The target, an NADPH-dependent FMN reductase-like domain-containing protein from the FCB group: MSPEDPPTQPSAVNLTLIDAGLGDGSLTSCLCRHATEAGEAAGIRLTTFTAGAHHILPFGESGVSGDDELVQLLEEADGVILVFPVYNFNMNATLKAVIEHGGPAMAGKVVGLMASAGGRHGYMSFLSVIQGLMFDLRCWIVPRQVYALSEDFADGRLTDEDVLRRVAELVTTTADTARRLRS

The starting design, a 91-residue minibinder: MNRAERQAARARKGRSLKKFLEQLLKQEEAYVDELGKLLLQEAKDAGEKDIEGVKKALEKLVQPLKDLMKWMVEQALKEFAEKIAAENAAD

The two are predicted to dock like this:
């Protein structure tokens, strides 16, 4: 390789963040912002799809705004991070609708999970999400999911140091796993 | 690189992928086991008297997830080995 050529590097890894939270200032938007910051620090491209702004309806209903954008972002992603509030010990309806419409585009992909919750027992929501993603879509689930309680935040920012570290680890592990499986 | 060196590099990449996927599987199995322990503790806290029955039910619930992840690892390694064999033959 001539000294004028830049060194060949592994292909860049693109991650898509799905923010299934509701409204500006949500805890999930905060998680997504911190994940994007961690990705920038590590040289990992993250693109956020704000599902709550797109009125994604249950599968089988017409008029799903942003459906083409959702599917395109998922198709282009090397890995996906799903970010959702825990409702009823499960994913919220918005994330479920995203999976209903975007599932074929996620099939076989690496998926990281981050959740925000009001109570400690909501961590059980990950089991149902993982079950659906693995059995239906054969997704590779990153093992160390992020579970953030409302008390881990203050003034619109994530303040718990351990949760901050785990967000960064999730981003880098999702990217590394996607790179290795794509190779 | 000569042909032998290229084949050796492909073999190292395969061993690296295998080690990575085996470690990923081990971490997933540990996570699923941790979830089972937490769900079992929830049953105890709720006053359940048949703890062994709940434990068996939880094992049945989580075992298919473990089996599927193991299968996915086996398929990925099989596909990579086939890819390596094809690349070596074309080289």
């Amino acid at each position: 390789m001539s000294p004028e050529d830049p060194p060949t590097q592994p292909s860049a890894v693109n991650l898509t963040l799905i923010d299934a939270g509701l409204g500006d200032g949500s805890l999930t938007s905060c998680l997504c912002r911190h994940a994007t910051e961690a990705g920038e620090a590590a040289g990992i491209r993250l693109t956020t799809f704000t599902a709550g702004a797109h009125h994604i309806l249950p599968f089988g209903e017409s008029g799903v705004s942003g459906d083409d954008e959702l599917v395109q972002l998922l198709e282009e992603a090397d890995g996906v991070i799903l970010v959702f509030p825990v409702y009823n010990f499960n994913m919220n309806a918005t994330l479920k609708a995203v999976i209903e419409h975007g599932g074929p585009a996620m099939a076989g992909k690496v998926v990281g999970l981050m959740a925000s919750a009001g109570g400690r027992h909501g961590y059980m929501s990950f089991l149902s999400v993982i079950q659906g993603l693995m059995f239906d879509l054969r997704c590779w689930i990153v093992p160390r999911q992020v579970y953030a309680l409302s008390e881990d935040f203050a003034d619109g920012r994530l303040t718990d140091e351990d949760v901050l570290r785990r967000v960064a680890e999730l981003v880098t592990t999702t990217a590394d796993t996607a790179r290795r499986l794509r190779s | 690189m000569n042909r032998a060196e290229r084949q050796a590099a492909r073999a190292r990449k395969g061993r690296s992928l295998k080690k990575f996927l085996e470690q990923l599987l081990k971490q997933e199995e540990a996570y699923v086991d941790e979830l089972g322990k937490l769900l079992l503790q929830e049953a105890k806290d709720a006053g359940e008297k048949d703890i062994e029955g709940v434990k068996k039910a939880l094992e049945k619930l989580v075992q298919p997830l473990k089996d599927l992840m193991k299968w996915m690892v086996e398929q990925a390694l099989k596909e990579f080995a086939e890819k390596i064999a094809a690349e070596n033959a074309a080289d």

The site combined a largely nonpolar helical surface, from target Tyr123 to Phe135, with a loop bearing Arg138, Trp140, Pro143 and Gln145. Target His121 lay at one end, and Thr177 and Arg180 at the other. The binder's first helix spanned the site, while its second covered target Met134, Phe135 and Trp140. All complexes described here were modeled, and the binding outcomes were predicted from them rather than measured.

When introduced into the starting design, M72G severely impaired predicted binding. Met72, on the binder's second helix, had rested against target Arg138 and Trp140, and the mutant could not be placed reliably on the target. Glycine presumably both removed that packing and loosened the helix. The starting design remained the current lead.

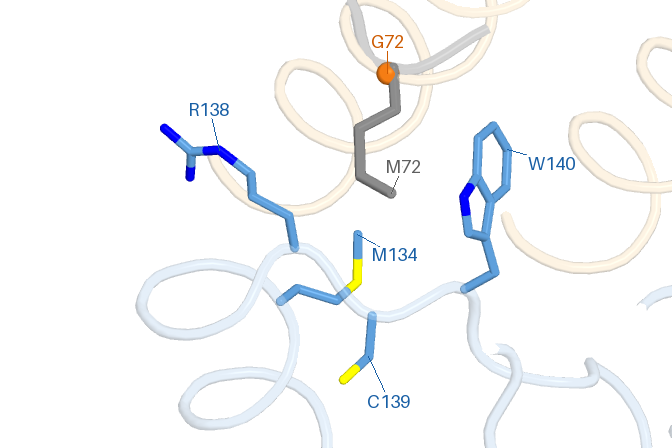
M72G laid onto the earlier pose, with the old side chain gray, the new residue orange, and target residues including Arg138 and Trp140 blue. Dashes in these pictures mark polar contacts in a single prediction; the text follows the consensus of the predictions, so the two can differ.

The L24F/E28F mutant far outperformed the current lead in predicted binding and replaced it. On the first helix, Leu24 had touched target Trp140 and Pro143; Phe24 kept both and added Val142 and Thr177. Binder Glu28 had met only target Pro143, whereas Phe28 reached Ile130, Met134 and Ile141. The rings probably filled this nonpolar surface better than leucine and a carboxylate, although their contributions were not separated.

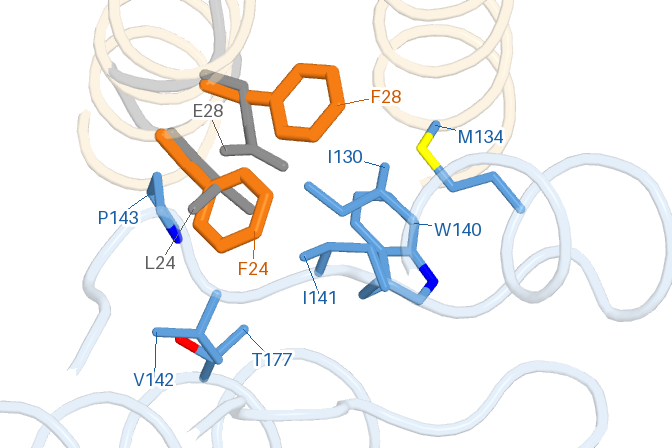
L24F/E28F with target Ile130, Met134, Trp140 to Pro143, and Thr177.

The edit K83N was made on the second helix, and the computed outcome was a steep decline in binding. Lys83 had only grazed target Ser183, yet the mutant had no dependable pose. So slight a contact did not explain the loss.

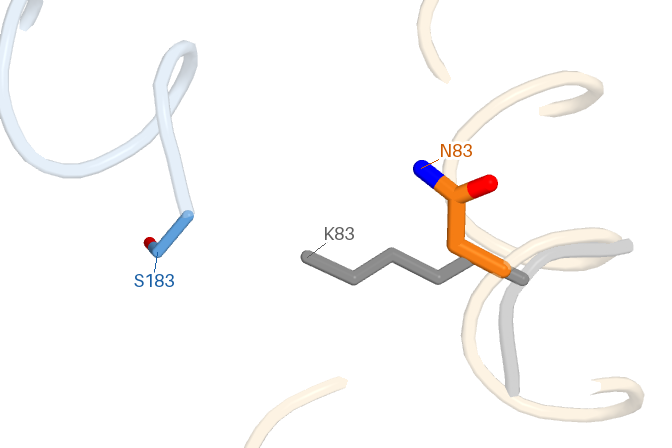
K83N laid onto the earlier pose, beside target Ser183.

F24K/L68F was predicted to bind far more weakly than the current lead. Binder Lys24 lost target Trp140 and Val142 and merely brushed Pro143, Thr173 and Thr177. On the second helix, Phe68 retained leucine's contacts with target Met134 and Phe135 and added Arg138. Exchanging a well-packed ring for a charge at position 24 seemed the likelier cause.

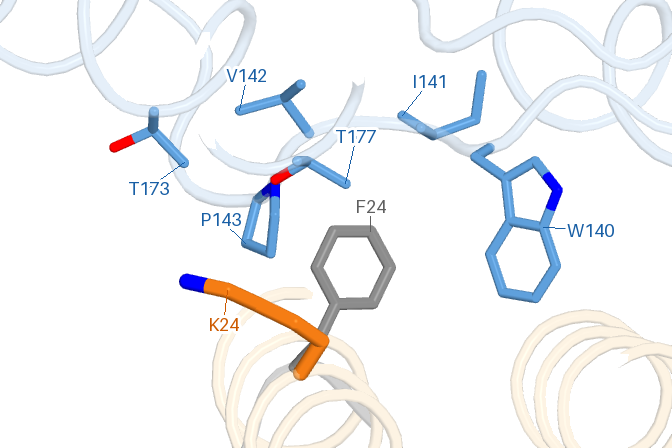
F24K with target Trp140 to Pro143, Thr173 and Thr177.

The modeled affinity of A9E/R12Y sank far below that of the current lead. Neither Ala9 nor Arg12, early in the binder's first helix, had touched the target consistently. The mutant's placement was uncertain, and the contacts offered no explanation.

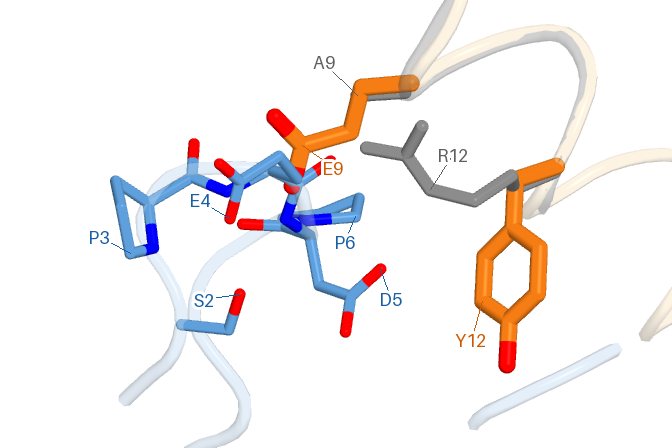
A9E/R12Y laid onto the earlier pose, with target Ser2 to Pro6.

With Q27Y in place, the binder was expected to hold the target much more loosely. Gln27, on the first helix, had lain against target Pro143 and hydrogen-bonded to Arg144. Tyrosine may have been too bulky or unable to reproduce that bond, but no reliable pose was available to tell.

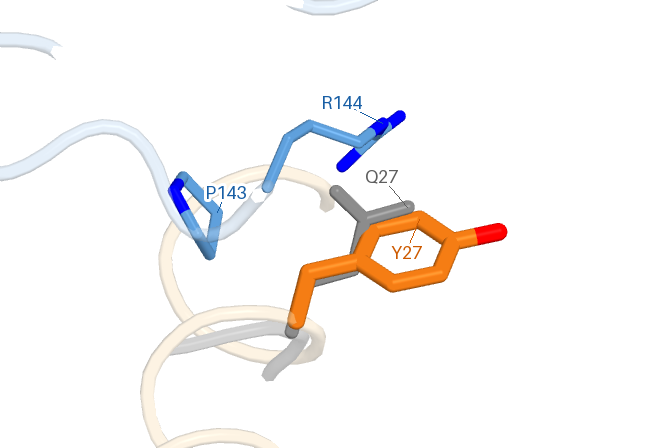
Q27Y laid onto the earlier pose, beside target Pro143 and Arg144.

Introducing Q27D/F28L greatly impaired predicted binding. Binder Asp27 still touched target Pro143 but lacked the hydrogen bond to Arg144. Binder Leu28 also met Pro143, giving up the ring's contacts with target Ile130, Met134 and Ile141. Nonpolar character alone apparently could not replace the reach of phenylalanine, though either edit could have contributed.

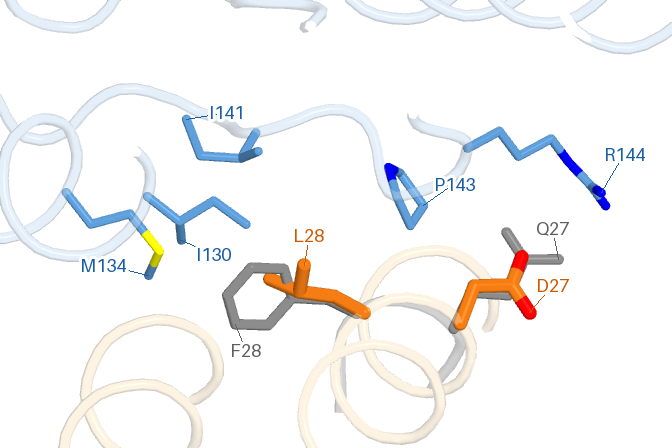
Q27D/F28L with target Ile130, Met134, Ile141, Pro143 and Arg144.

The L35D mutant underperformed the current lead in computed binding. Leu35, on the first helix, had packed against target Phe126 and Leu127, while aspartate only skimmed Tyr123, Met124 and Leu127. A short carboxylate probably shed water here without gaining a polar partner in return.

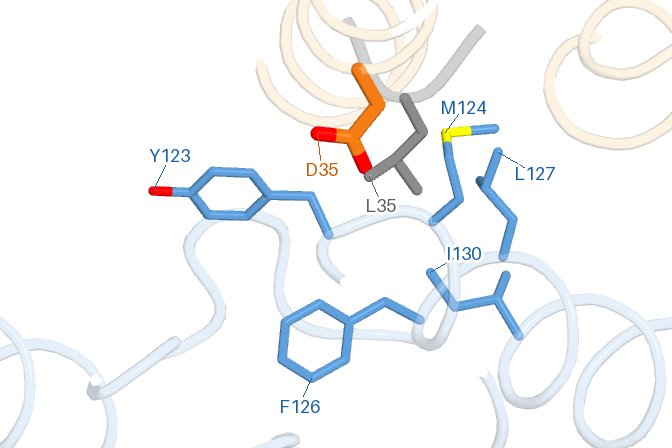
L35D with target Tyr123, Met124, Phe126, Leu127 and Ile130.

The edit Y31N was made one turn earlier, and the predicted outcome was improved binding. Binder Tyr31 had leaned on target Ile130, Pro143 and Gln145. Asparagine left Ile130, lay against Pro143 and Arg144, and hydrogen-bonded to Gln145, suggesting that a compact amide suited this polar end of the loop. Y31N joined L24F/E28F in the current lead.

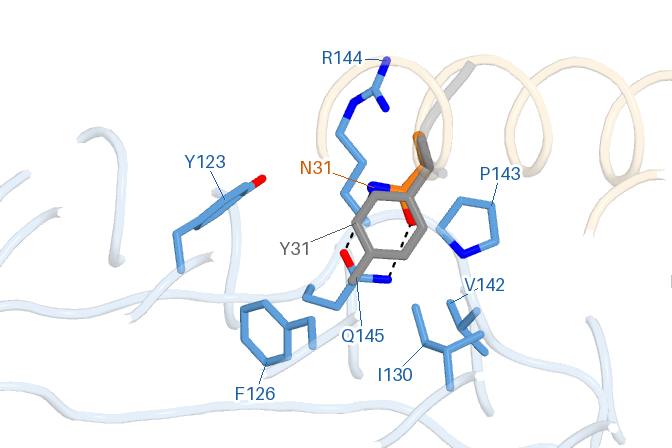
Y31N with target Ile130 and Val142 to Gln145, among others.

Evaluated alone on this background, Q27D was predicted to bind about as strongly as the current lead. Both side chains touched target Pro143, and binder Phe20 gained target Asp176. This pointed toward F28L as the cause of the earlier loss, though not conclusively, since binder Gln27 no longer had a bond to target Arg144 to lose. The edit was not kept.

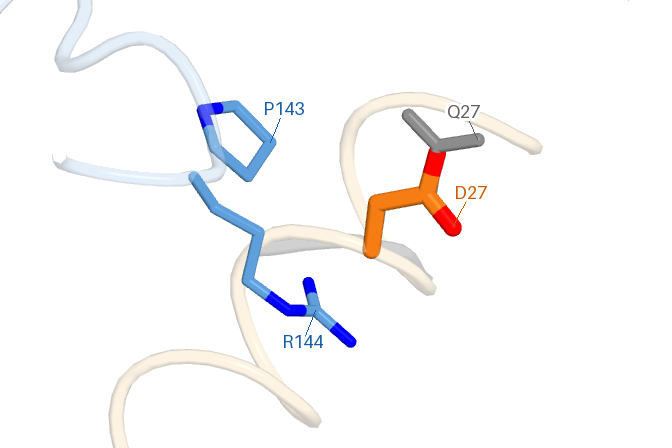
Q27D beside target Pro143 and Arg144.

The modeled affinity of L39A/P64E rose above that of the current lead, and both edits were carried forward. On the first helix, Ala39 kept target Met124 but released Leu127. On the second, Glu64 scarcely reached target Phe135, where proline had rested. Binder Glu42 gained a hydrogen bond to the backbone of target Gly122, and binder Leu65 traded target Gln131 for Met134. The helices may have settled more favorably, but neither edit could be credited alone.

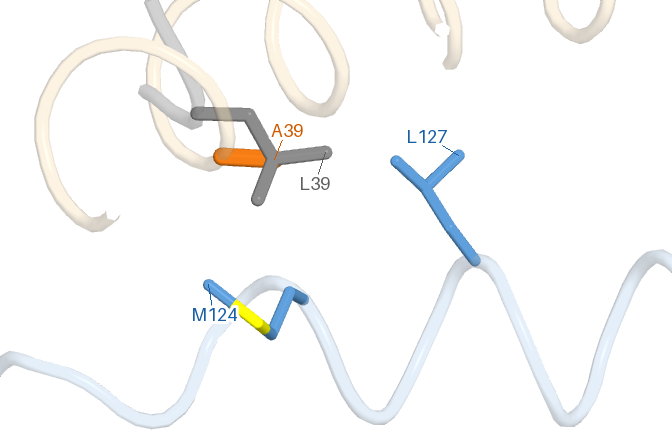
L39A beside target Met124 and Leu127.

With D45T/L61S, the binder was expected to hold the target much as before, and the current lead stood. Position 45, on the first helix, lost target His121, and position 61, on the second, lost target Gln131. New packing elsewhere, including binder Phe28 on target Ile130, may have compensated.

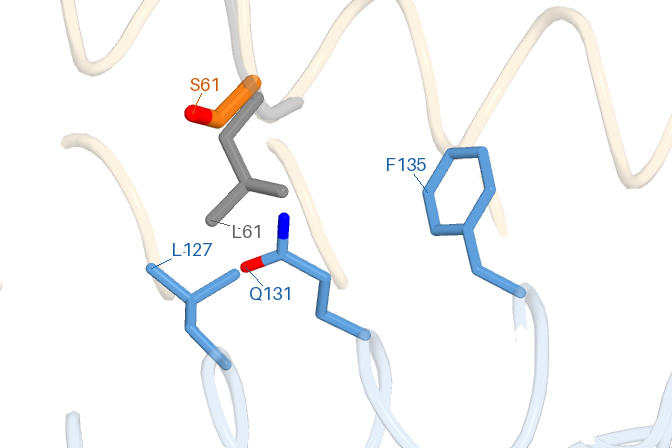
L61S with target Leu127, Gln131 and Phe135.

Introducing K37E had essentially no effect on predicted binding, and the edit was not retained. Neither side chain at this first-helix position made lasting contact with the target, which probably explained why reversing the charge was tolerated.

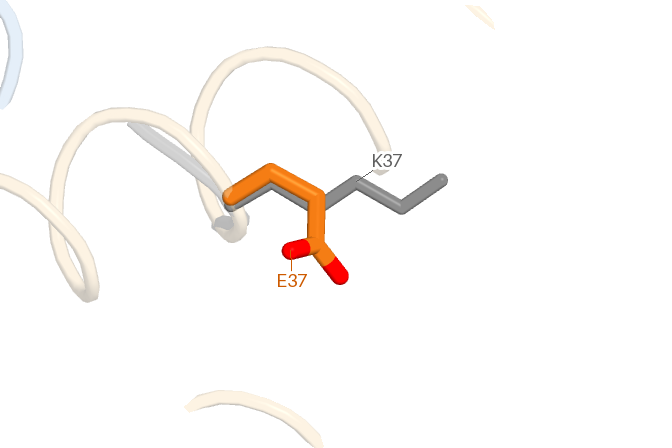
K37E, with no target residue near enough to draw.

The M72E/A76G mutant fell short of the current lead in computed binding. Binder Glu72 preserved methionine's contacts with target Arg138 and Trp140 and added a salt bridge to the arginine, but binder Gly76 lost alanine's contact with Trp140. The ion pair apparently did not repay the poorer nonpolar cover of the indole or the flexibility of glycine.

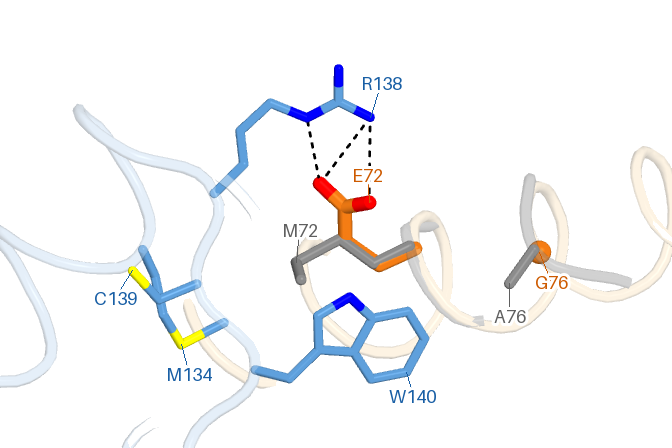
M72E/A76G with target Met134 and Arg138 to Trp140.

The edits D45T/L65F were made, and the prediction was little change in binding. Binder Thr45 again lost target His121. On the second helix, Phe65 kept target Ile130 and Phe135 and exchanged Met134 for Leu127 and Gln131. The larger side chain seemed mainly to redistribute packing, and neither edit was kept.

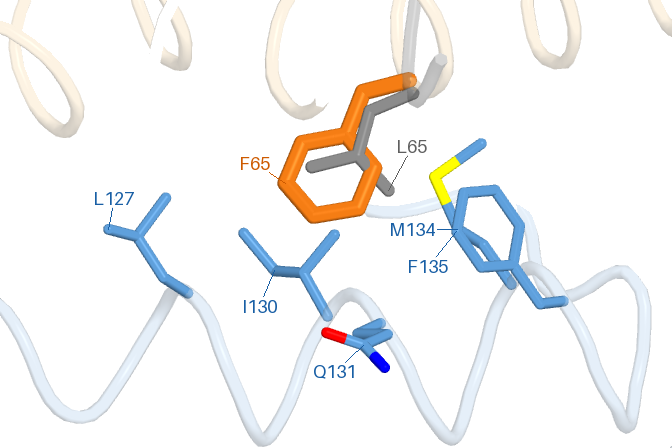
L65F with target Leu127, Ile130, Gln131, Met134 and Phe135.

L38A/E42R was predicted to bind about as strongly as the current lead, which stayed in place. On the first helix, position 38 shifted from target Tyr123 to Met124. Binder Arg42 met target Phe89, abandoning glutamate's hydrogen bonds to the backbone of Gly122, Tyr123 and Met124. A new hydrogen bond from binder Glu34 to target Tyr123 may have helped offset the loss.

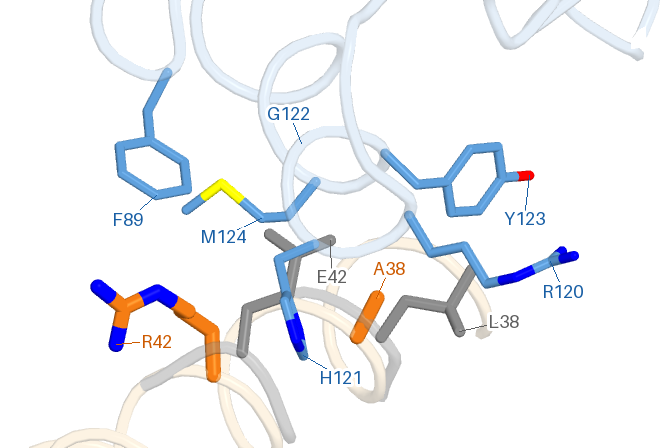
L38A/E42R with target Phe89 and Arg120 to Met124.

The modeled affinity of F24A/F28W dropped far below that of the current lead. Binder Ala24 lost all steady contact with the target, while binder Trp28 lay on target Trp140 and Pro143 instead of Met134 and Ile141. One larger ring apparently could not do the work of two phenylalanines.

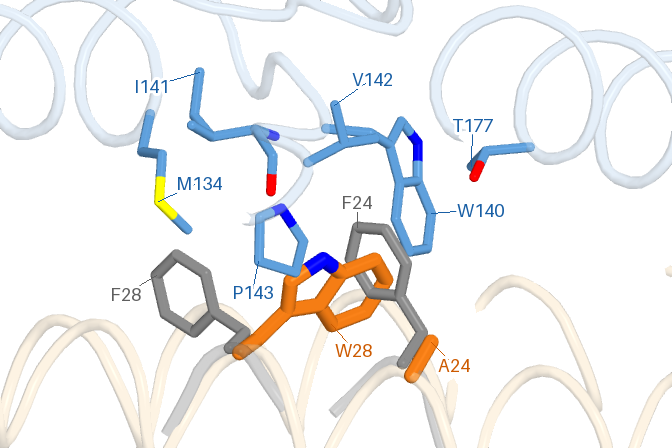
F24A/F28W with target Met134, Trp140 to Pro143, and Thr177.

The best design overall, predicted to bind far better than the start, carried L24F/E28F/Y31N/L39A/P64E: MNRAERQAARARKGRSLKKFLEQFLKQFEANVDELGKLALQEAKDAGEKDIEGVKKALEKLVQELKDLMKWMVEQALKEFAEKIAAENAAD

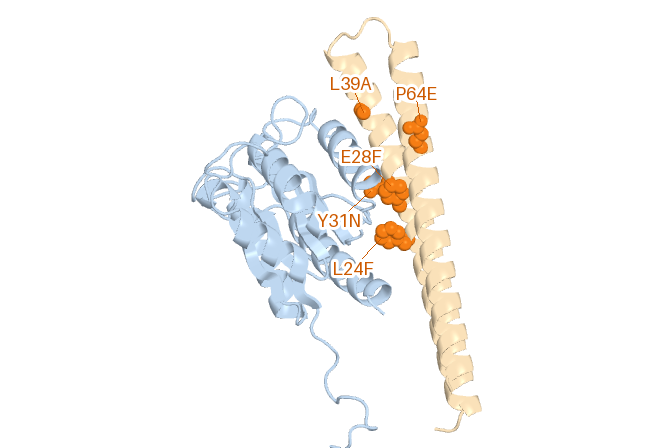
The final complex, with the target pale blue, the binder pale orange, and side chains that differ from the start as orange spheres.

The predictions favored a nonpolar center built on phenylalanines at binder positions 24 and 28, covering target Met134 and the Trp140 to Pro143 loop. Around it they favored a small amide at 31 facing target Gln145, leucine at 35 against target Phe126 and Leu127, and methionine at 72 with alanine at 76 over target Trp140. Binder Ala39 and Glu64 were favored as a pair, while positions 37, 38, 42, 45, 61 and 65 tolerated the edits tried. The models disfavored aspartate at 35, tyrosine at 27 and glycine at 72, as well as every mutant that removed either central phenylalanine or paired a charge at 72 with glycine at 76. They also penalized K83N and A9E/R12Y, so sparse contact with the target did not guarantee that a position was free to change.